# Designing a minibinder against MT0505

How do you cover hydrophobic patches when charged side chains crowd their edges? That is the problem at this site on MT0505, an uncharacterized protein from Mycobacterium tuberculosis. Its helices and strands offer aromatic and aliphatic surfaces, but a binder must also accommodate the acids, bases and polar loops around them.

Target sequence: MTSSLPTVQRVIQNALEVSQLKYSQHPRPGGAPPALIVELPGERKLKINTILSVGEHSVRVEAFVCRKPDENREDVYRFLLRRNRRLYGVAYTLDNVGDIYLVGQMALSAVDADEVDRVLGQVLEVVDSDFNALLELGFRSSIQREWQWRLSRGESLQNLQAFAHLRPTTMQSAQRDEKELGG

Starting binder, 68 residues: MKEAVERFIELIKSDKATDEEWYEVALKYAEDPEGFRREAKRRGYEGDLHFFLILYGDEEALRRKLNE

Modelled complex:
């Protein structure tokens, strides 16, 4: 089943609209169809931005997961590599600056509403389920520092609740695991 | 930039901030990250903008990716 690039672009756009997914378009050079930036609504990562780019041989799928880890990079990358063993058609990878993406491709001949839904559903499920674990590994110090700052200032704790187990209760309980926790 | 940082400071104190409000501020950050950091510091925000960006800072990364 061979489809032109504009036809494939339209199939994807229709699938997104039927699924009521919010998306925008970003122009690309050389007469390529615009990239489609889809917002997937997660429970843990509230907005998963997924770029769909129709090319000559495939539709490239690129979902932003999180920024380059601050720390524990060996543990983070081990997590990503082991997780990849259980994924279908997508894999975690790093971009040129070390940010973490989930990346895959759809064959042009395979693109229809069901395949678009399947791929985006997997992206949503995988990224949303792994997000907090990745943050706890790669950004633990920043999370702990933010807990301490907000508690000391009486600021809102609303967006820290997913990391309640990193909340300092006493300095000694915060240090029983390792010295790296500070505070 | 002044208005965006004012909004950021309002949101960090609010128990009712919506996802869209946070992402709107993050879009303004992406336009001029250093300007945002400087203004936040000038206004007395002593917290870590890094945590905010870990949660909401996708737009800067997306702009880099889309401009490849």
């Amino acid at each position: 089943m061979t489809s032109s690039l504009p036809t494939v672009q339209r199939v994807i756009q229709n699938a997104l609209e039927v699924s009521q997914l919010k998306y925008s378009q970003h122009p690309r050079p050389g007469g390529a169809p615009p990239a489609l930036i889809v917002e997937l609504p997660g429970e843990r990562k509230l907005k998963i931005n997924t770029i769909l780019s129709v090319g000559e041989h495939s539709v490239r799928v690129e979902a932003f997961v999180c920024r380059k880890p601050d720390e524990n990079r060996e543990d983070v990358y081990r997590f990503l590599l082991r997780r990849n063993r259980r994924l279908y058609g997508v894999a975690y990878t790093l971009d040129n600056v070390g940010d973490i993406y989930l990346v895959g491709q759809m064959a042009l001949s395979a693109v229809d509403a069901d395949e678009v839904d399947r791929v985006l559903g997997q992206v949503l499920e995988v990224v949303d389920s792994d997000f907090n674990a990745l943050l706890e590994l790669g950004f633990r110090s920043s999370i702990q520092r933010e807990w301490q700052w907000r508690l000391s200032r009486g600021e809102s704790l609303q967006n820290l609740q997913a990391f309640a187990h990193l909340r300092p209760t006493t300095m000694q309980s915060a240090q029983r695991d390792e010295k790296e926790l500070g505070g | 930039m002044k208005e965006a940082v004012e909004r950021f400071i309002e949101l960090i104190k609010s128990d009712k901030a919506t996802d869209e409000e946070w992402y709107e501020v993050a879009l303004k950050y992406a336009e001029d990250p250093e300007g945002f950091r400087r203004e936040a510091k000038r206004r007395g925000y002593e917290g870590d903008l890094h945590f905010f960006l870990i949660l909401y800072g996708d737009e800067e990364a997306l702009r880099r990716k889309l401009n490849e």

All structures and binding outcomes here come from computation, not experiment. Each mutant is built on and compared with the baseline, the best design so far. Mutations always refer to the binder.

## 1. Y23D/E60Q

This pair gives a large predicted loss. In the baseline, binder Y23 in helix 2 lies against target K47 and hydrogen-bonds to its backbone, while binder E60 in helix 4 pairs with target R67. The mutant cannot be placed reliably, so its contacts are unknown. Losing the aromatic ring is a plausible cause, though neither mutation is isolated.

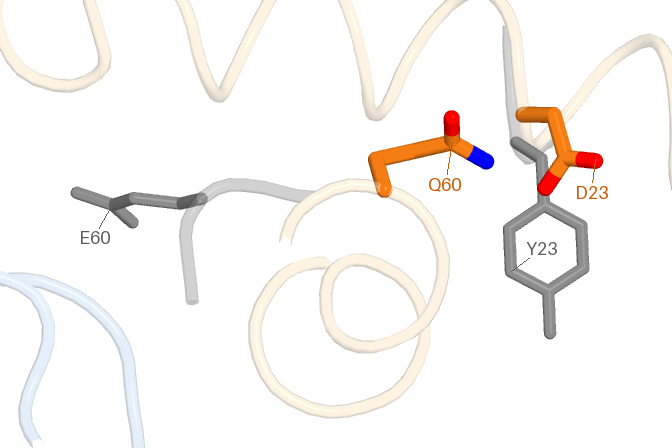
Y23D/E60Q, with the old binder overlaid on the new pose, old side chains gray and new ones orange; target residues, otherwise blue, are too distant to appear. Dashes in these pictures mark polar contacts in a single prediction; only those that persist from model to model count as bonds in the text.

## 2. D48A/E60Y

The combination is predicted to be neutral, and the baseline stays. In helix 4, binder residue 48 trades a salt bridge with target R145 for packing against W149, while binder Y60 finds no lasting partner. Either these salt bridges contribute little, or new contacts, including binder K13 pairing with target E155, compensate.

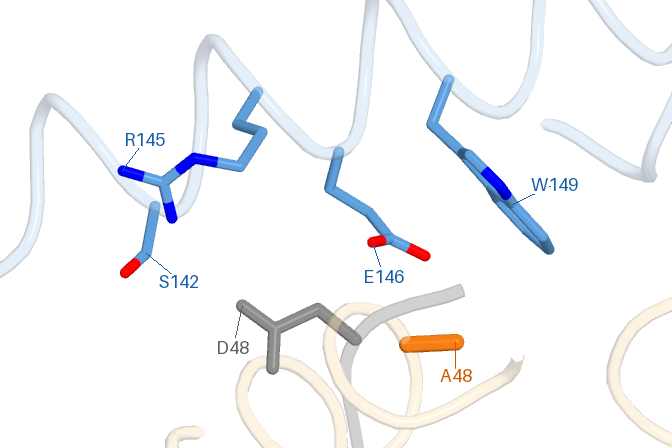
D48A with target S142, R145, E146 and W149.

## 3. K13N/L53Y

These mutations are expected to make little difference and are not kept. Binder residue 13, in helix 1, only grazes the target either way. Binder Y53 in helix 4 adds packing and a hydrogen bond to target R67, but binder Y56 loses its bond to target N159, perhaps cancelling the benefit.

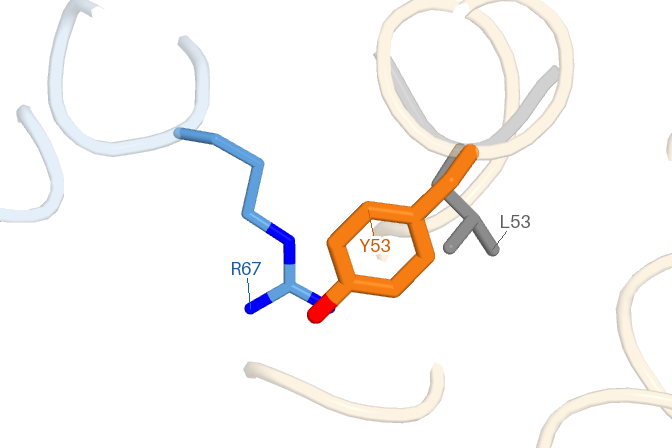
L53Y with target R67.

## 4. W22Y/E60Y

The result is a predicted gain, and both mutations enter the baseline. In helix 2, binder Y22 brushes target N159 just as the tryptophan did, and binder residue 60 gives up its salt bridge to target R67. The contacts do not explain the improvement, and neither mutation can take sole credit.

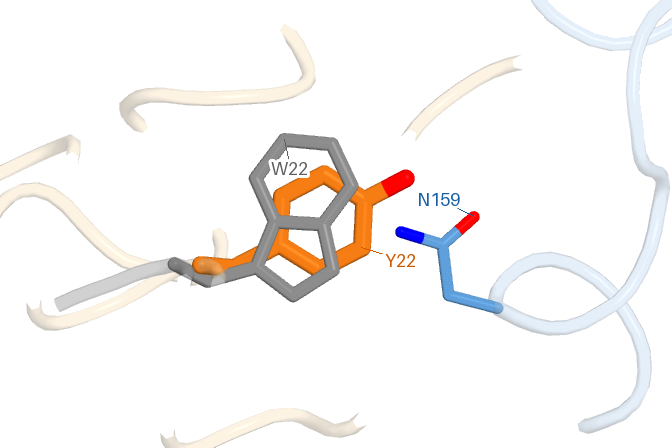
W22Y with target N159.

## 5. F51R/L62F

This mutant is predicted to be strongly deleterious. Binder F51 in helix 4 normally nestles against target I143, E146 and L160. The arginine instead hydrogen-bonds to the backbone of target E43 and R44 in a shifted pose. Binder F62 reaches beyond target I51 to I37, N49 and F64, without rescuing the design. A charge probably suits the F51 site poorly, although the extra bulk at 62 could also contribute.

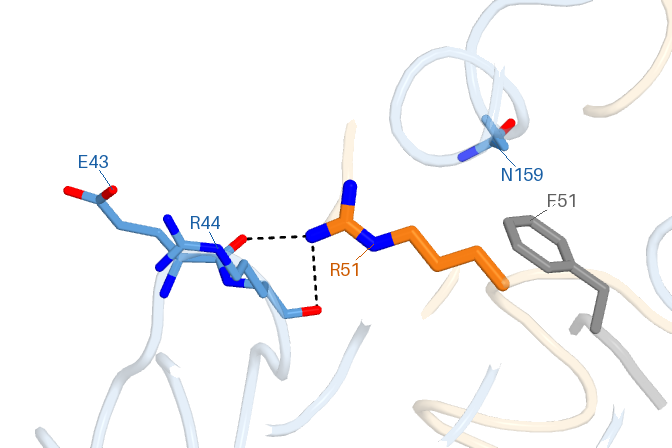
F51R with target E43, R44 and N159, the old binder overlaid on the new pose.

## 6. Y45R/R64K

No real change is predicted, so the baseline holds. Both positions lie in helix 4. Binder residue 45 exchanges packing on target W149 for a salt bridge with E155, at the price of sitting near positively charged R153. Binder K64 keeps the bridge to target D99 but loses the arginine's contacts with D95 and V97. These trades may roughly balance.

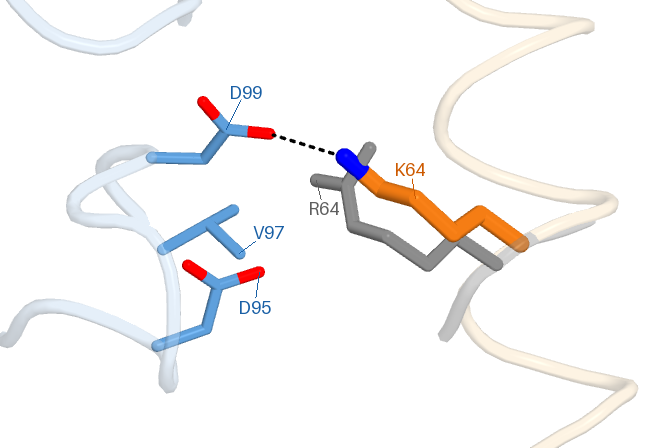
R64K with target D95, V97 and D99.

## 7. E20Y/G47Y

Together these are expected to hurt. Binder residue 20 in helix 2 loses its light contact with target L46 and K47. Binder Y47 in helix 4 reaches target R145, but its neighbours Y45 and E46 lose their contacts with target W149 and R153, respectively. A ring in place of glycine may disturb the local fit.

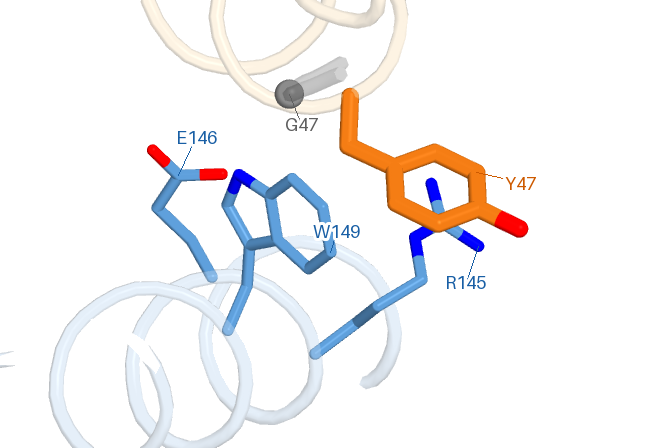
G47Y with target R145, E146 and W149.

## 8. E21D

A predicted loss follows. Neither acid at this helix 2 position makes a lasting target contact, yet binder I12 and S14 lose their backbone hydrogen bonds with target S156. Aspartate favors helices less than glutamate does, so the effect may be transmitted through the binder's own structure.

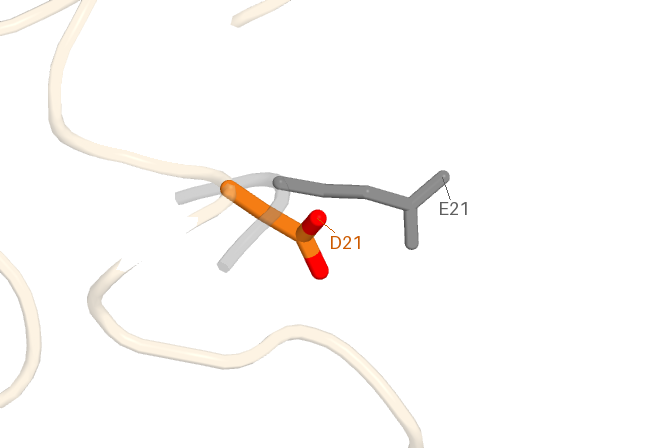
E21D, with the old binder overlaid on the new pose and no target residue near enough to show.

## 9. K41E/Y45R

This pair yields a slight predicted gain and becomes the baseline. Binder residue 41 in helix 3 has no steady target partner before or after. Binder R45 again leaves target W149 to pair with E155 near R153, and binder I12 and K13 gain packing against that same glutamate. Similar contacts appeared in the neutral mutant 6, so they do not fully explain the gain.

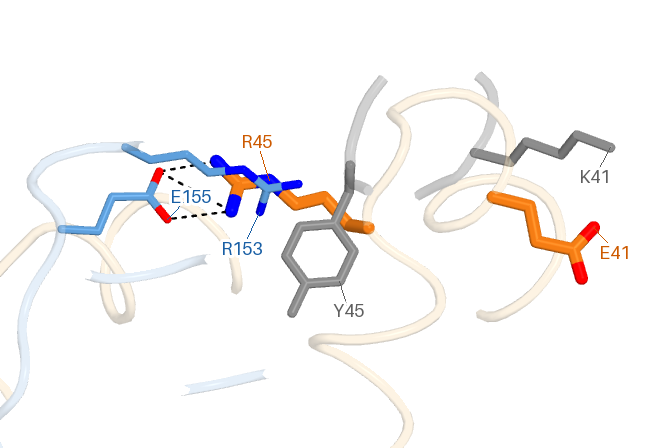
K41E/Y45R with target R153 and E155, the old binder overlaid on the new pose.

## 10. I12N/K13T

The predicted effect is neutral, and neither mutation is retained. In helix 1, binder N12 loses the isoleucine's packing against target R150 and E155 but preserves the backbone-to-backbone hydrogen bond with S156. Binder T13 still rests on target E155. Main-chain placement may matter more here than side-chain identity.

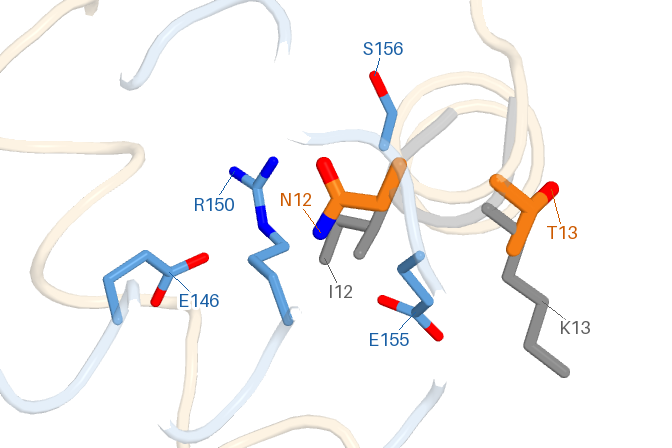
I12N/K13T with target E146, R150, E155 and S156.

## 11. R64K

On its own, R64K is predicted to be slightly beneficial, and it joins the baseline. The salt bridge to target D99 disappears, leaving the lysine just brushing target V97. Elsewhere, binder Y56 recovers its hydrogen bond to target N159. Any benefit seems indirect and, given mutant 6, may depend on the surrounding sequence.

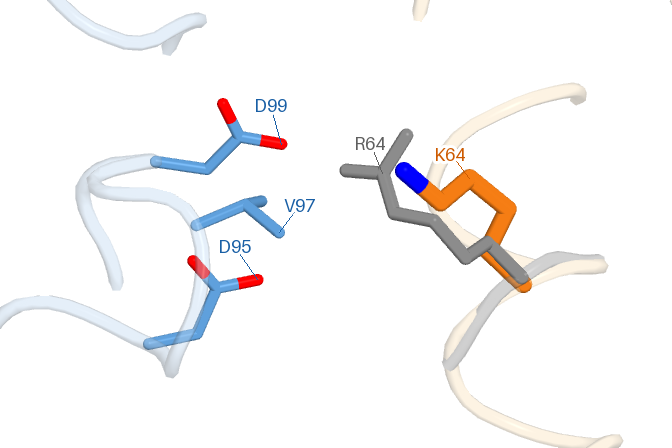
R64K beside target D95, V97 and D99.

## 12. Y23I/D48S

Here the predicted loss is large. Binder Y23 lay across target L46 and K47, whereas isoleucine scarcely reaches K47. Binder S48 hydrogen-bonds to target E146 but forfeits the aspartate's salt bridge with R153. Since D48A was tolerated in mutant 2, suspicion falls on the missing tyrosine, though the pair cannot settle it.

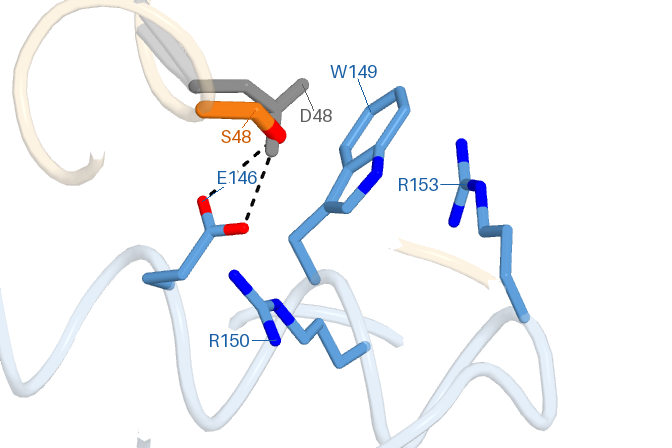
D48S with target E146, W149, R150 and R153.

## 13. I12S/Y23V

These mutations are expected to hurt badly. Binder S12 retains only glancing contact with target R150, E155 and S156, without the backbone hydrogen bond. Binder V23 loses most of the tyrosine's contact with target L46 and K47. A short, branched side chain probably cannot match the ring's reach, but the change at 12 may share the blame.

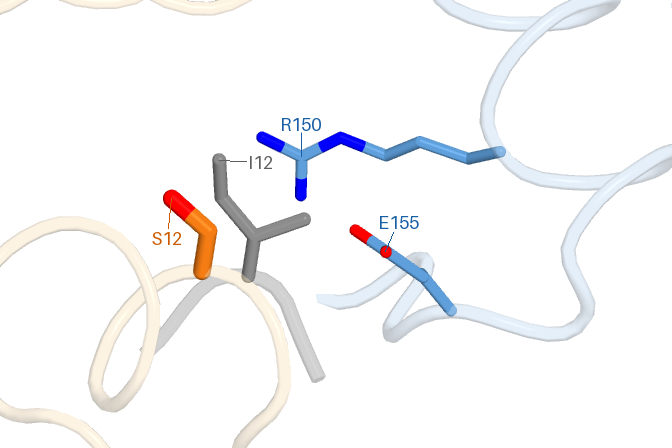
I12S with target R150 and E155.

## 14. L66Y

L66Y is predicted to be deleterious. Near the end of helix 4, binder L66 fits against H26, I37 and I51 on the target's strands. Tyrosine keeps H26 and I37 but loses I51, suggesting that a flat ring with a polar tip fits this patch less well than leucine.

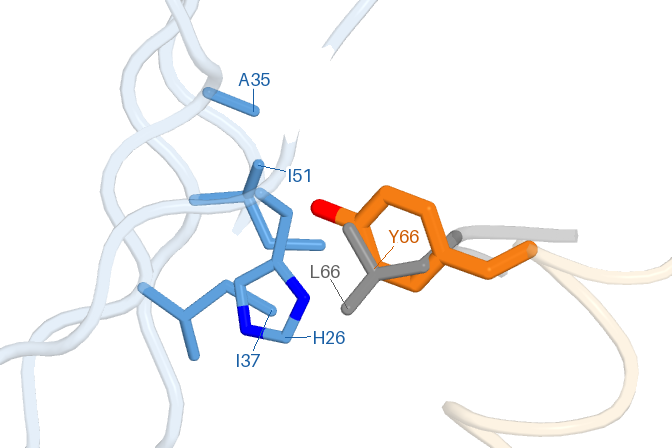
L66Y with target H26, A35, I37 and I51.

## 15. G47I/L66M

The pair brings a large predicted loss. Binder I47 lacks even the glycine's faint contact with target E146 and W149. Binder M66 holds on to target H26 but leaves I37 and I51. Hydrophobicity alone may be insufficient at 66, and bulk may be unwelcome at 47, but their effects cannot be separated.

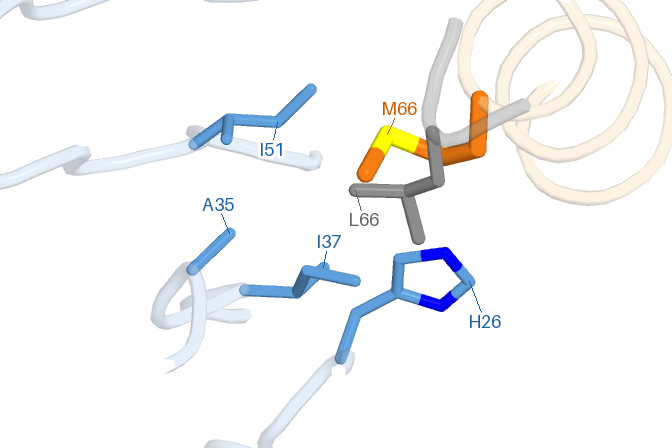
L66M with target H26, A35, I37 and I51.

## 16. K16E

This charge reversal is predicted to be neutral and is not adopted. In the binder loop between helices 1 and 2, either side chain only skims target Q158, which probably explains the tolerance. Binder A17 loses its backbone hydrogen bond to target Q158 without evident cost.

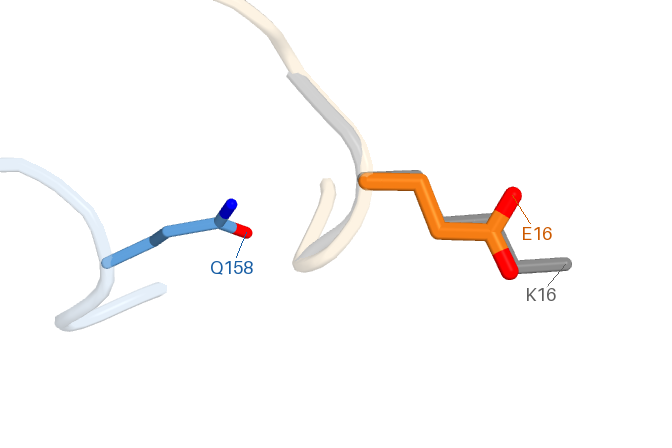
K16E with target Q158.

## 17. F51Q

A large predicted loss results from this single mutation. Replacing the ring that sat against target I143, E146 and L160 leaves no trustworthy bound pose. Unlike mutant 5, this isolates binder position 51, and both results fit a need for a large nonpolar side chain there.

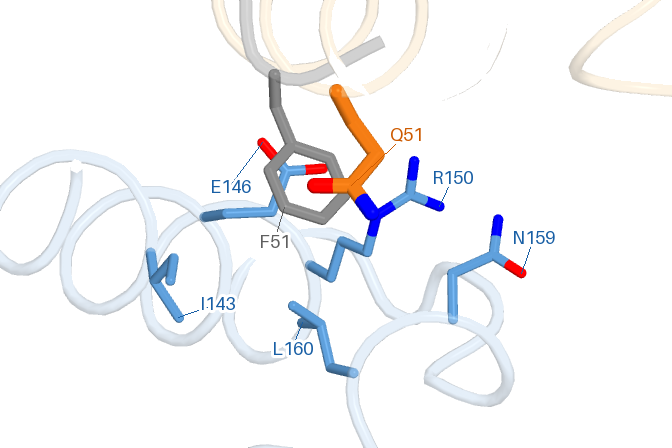
F51Q with target I143, E146, R150, N159 and L160.

## 18. L53F

L53F is expected neither to help nor to hurt, so leucine stays. The ring lies against target R67, which leucine hardly reached, while binder I12, D15 and A17 lose contacts elsewhere. As in mutant 3, more contact with this arginine brings no net predicted benefit.

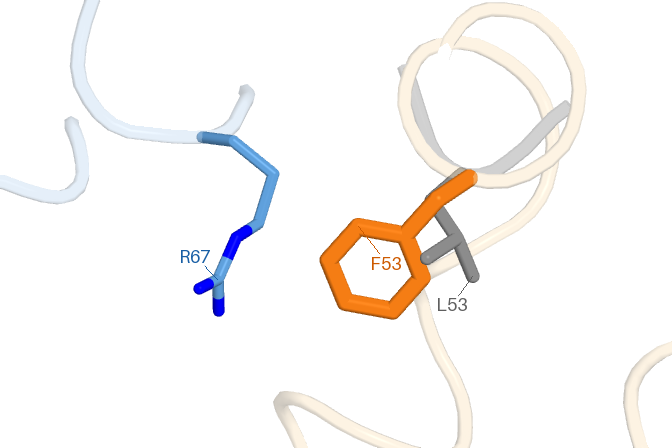
L53F with target R67.

## 19. D15M

This mutation is predicted to be severely deleterious. Binder D15, in the loop after helix 1, hydrogen-bonds to target S156, and the methionine mutant has no reliable placement. That bond also vanished in the neutral mutants 10 and 18, so its loss alone is a poor explanation. Aspartate may additionally help shape the binder's loop.

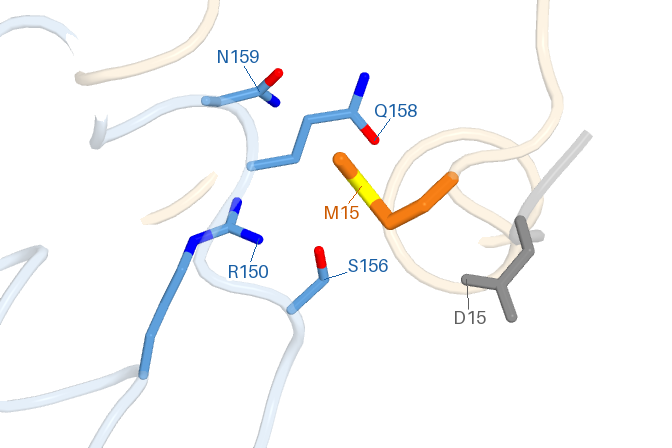
D15M with target R150, S156, Q158 and N159, the old binder overlaid on the new pose.

## What this target wants from a binder

The best design is mutant 11, carrying W22Y/K41E/Y45R/E60Y/R64K. It shows a large predicted gain over the start, with a confidently modelled interface.

Final sequence: MKEAVERFIELIKSDKATDEEYYEVALKYAEDPEGFRREAERRGREGDLHFFLILYGDEYALRKKLNE

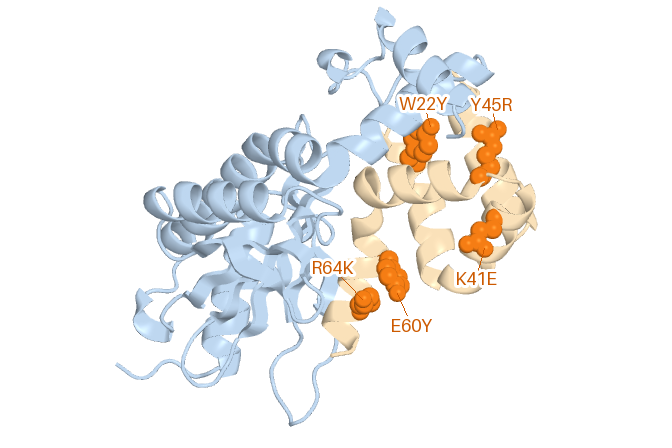
The final complex, with the target pale blue, the binder pale orange and side chains that differ from the start as orange spheres.

The predictions favor a hydrophobic face on binder helix 4. The clearest preferences are phenylalanine at 51, against target I143, E146 and L160, and leucine at 66, against target H26, I37 and I51. Binder I54, A61 and L62 extend that face, while binder D58 and K65 pair with target K45 and E62, though none of these was tested alone.

Outside that helix, the models favor binder Y23 against target L46 and K47, on evidence from double mutants only. They also favor keeping binder D15 and E21, with the backbone at 12 and 14 positioned to bond with target S156. Binder positions 13, 16 and 53 look more permissive.

Avoid polar or charged replacements at binder 51 and tyrosine at 66, and be wary of smaller residues at 23 or bulk at 47. Extra contacts do not guarantee progress: the predicted gains come from peripheral mutations, some of which remove salt bridges, with the hydrophobic anchors left in place.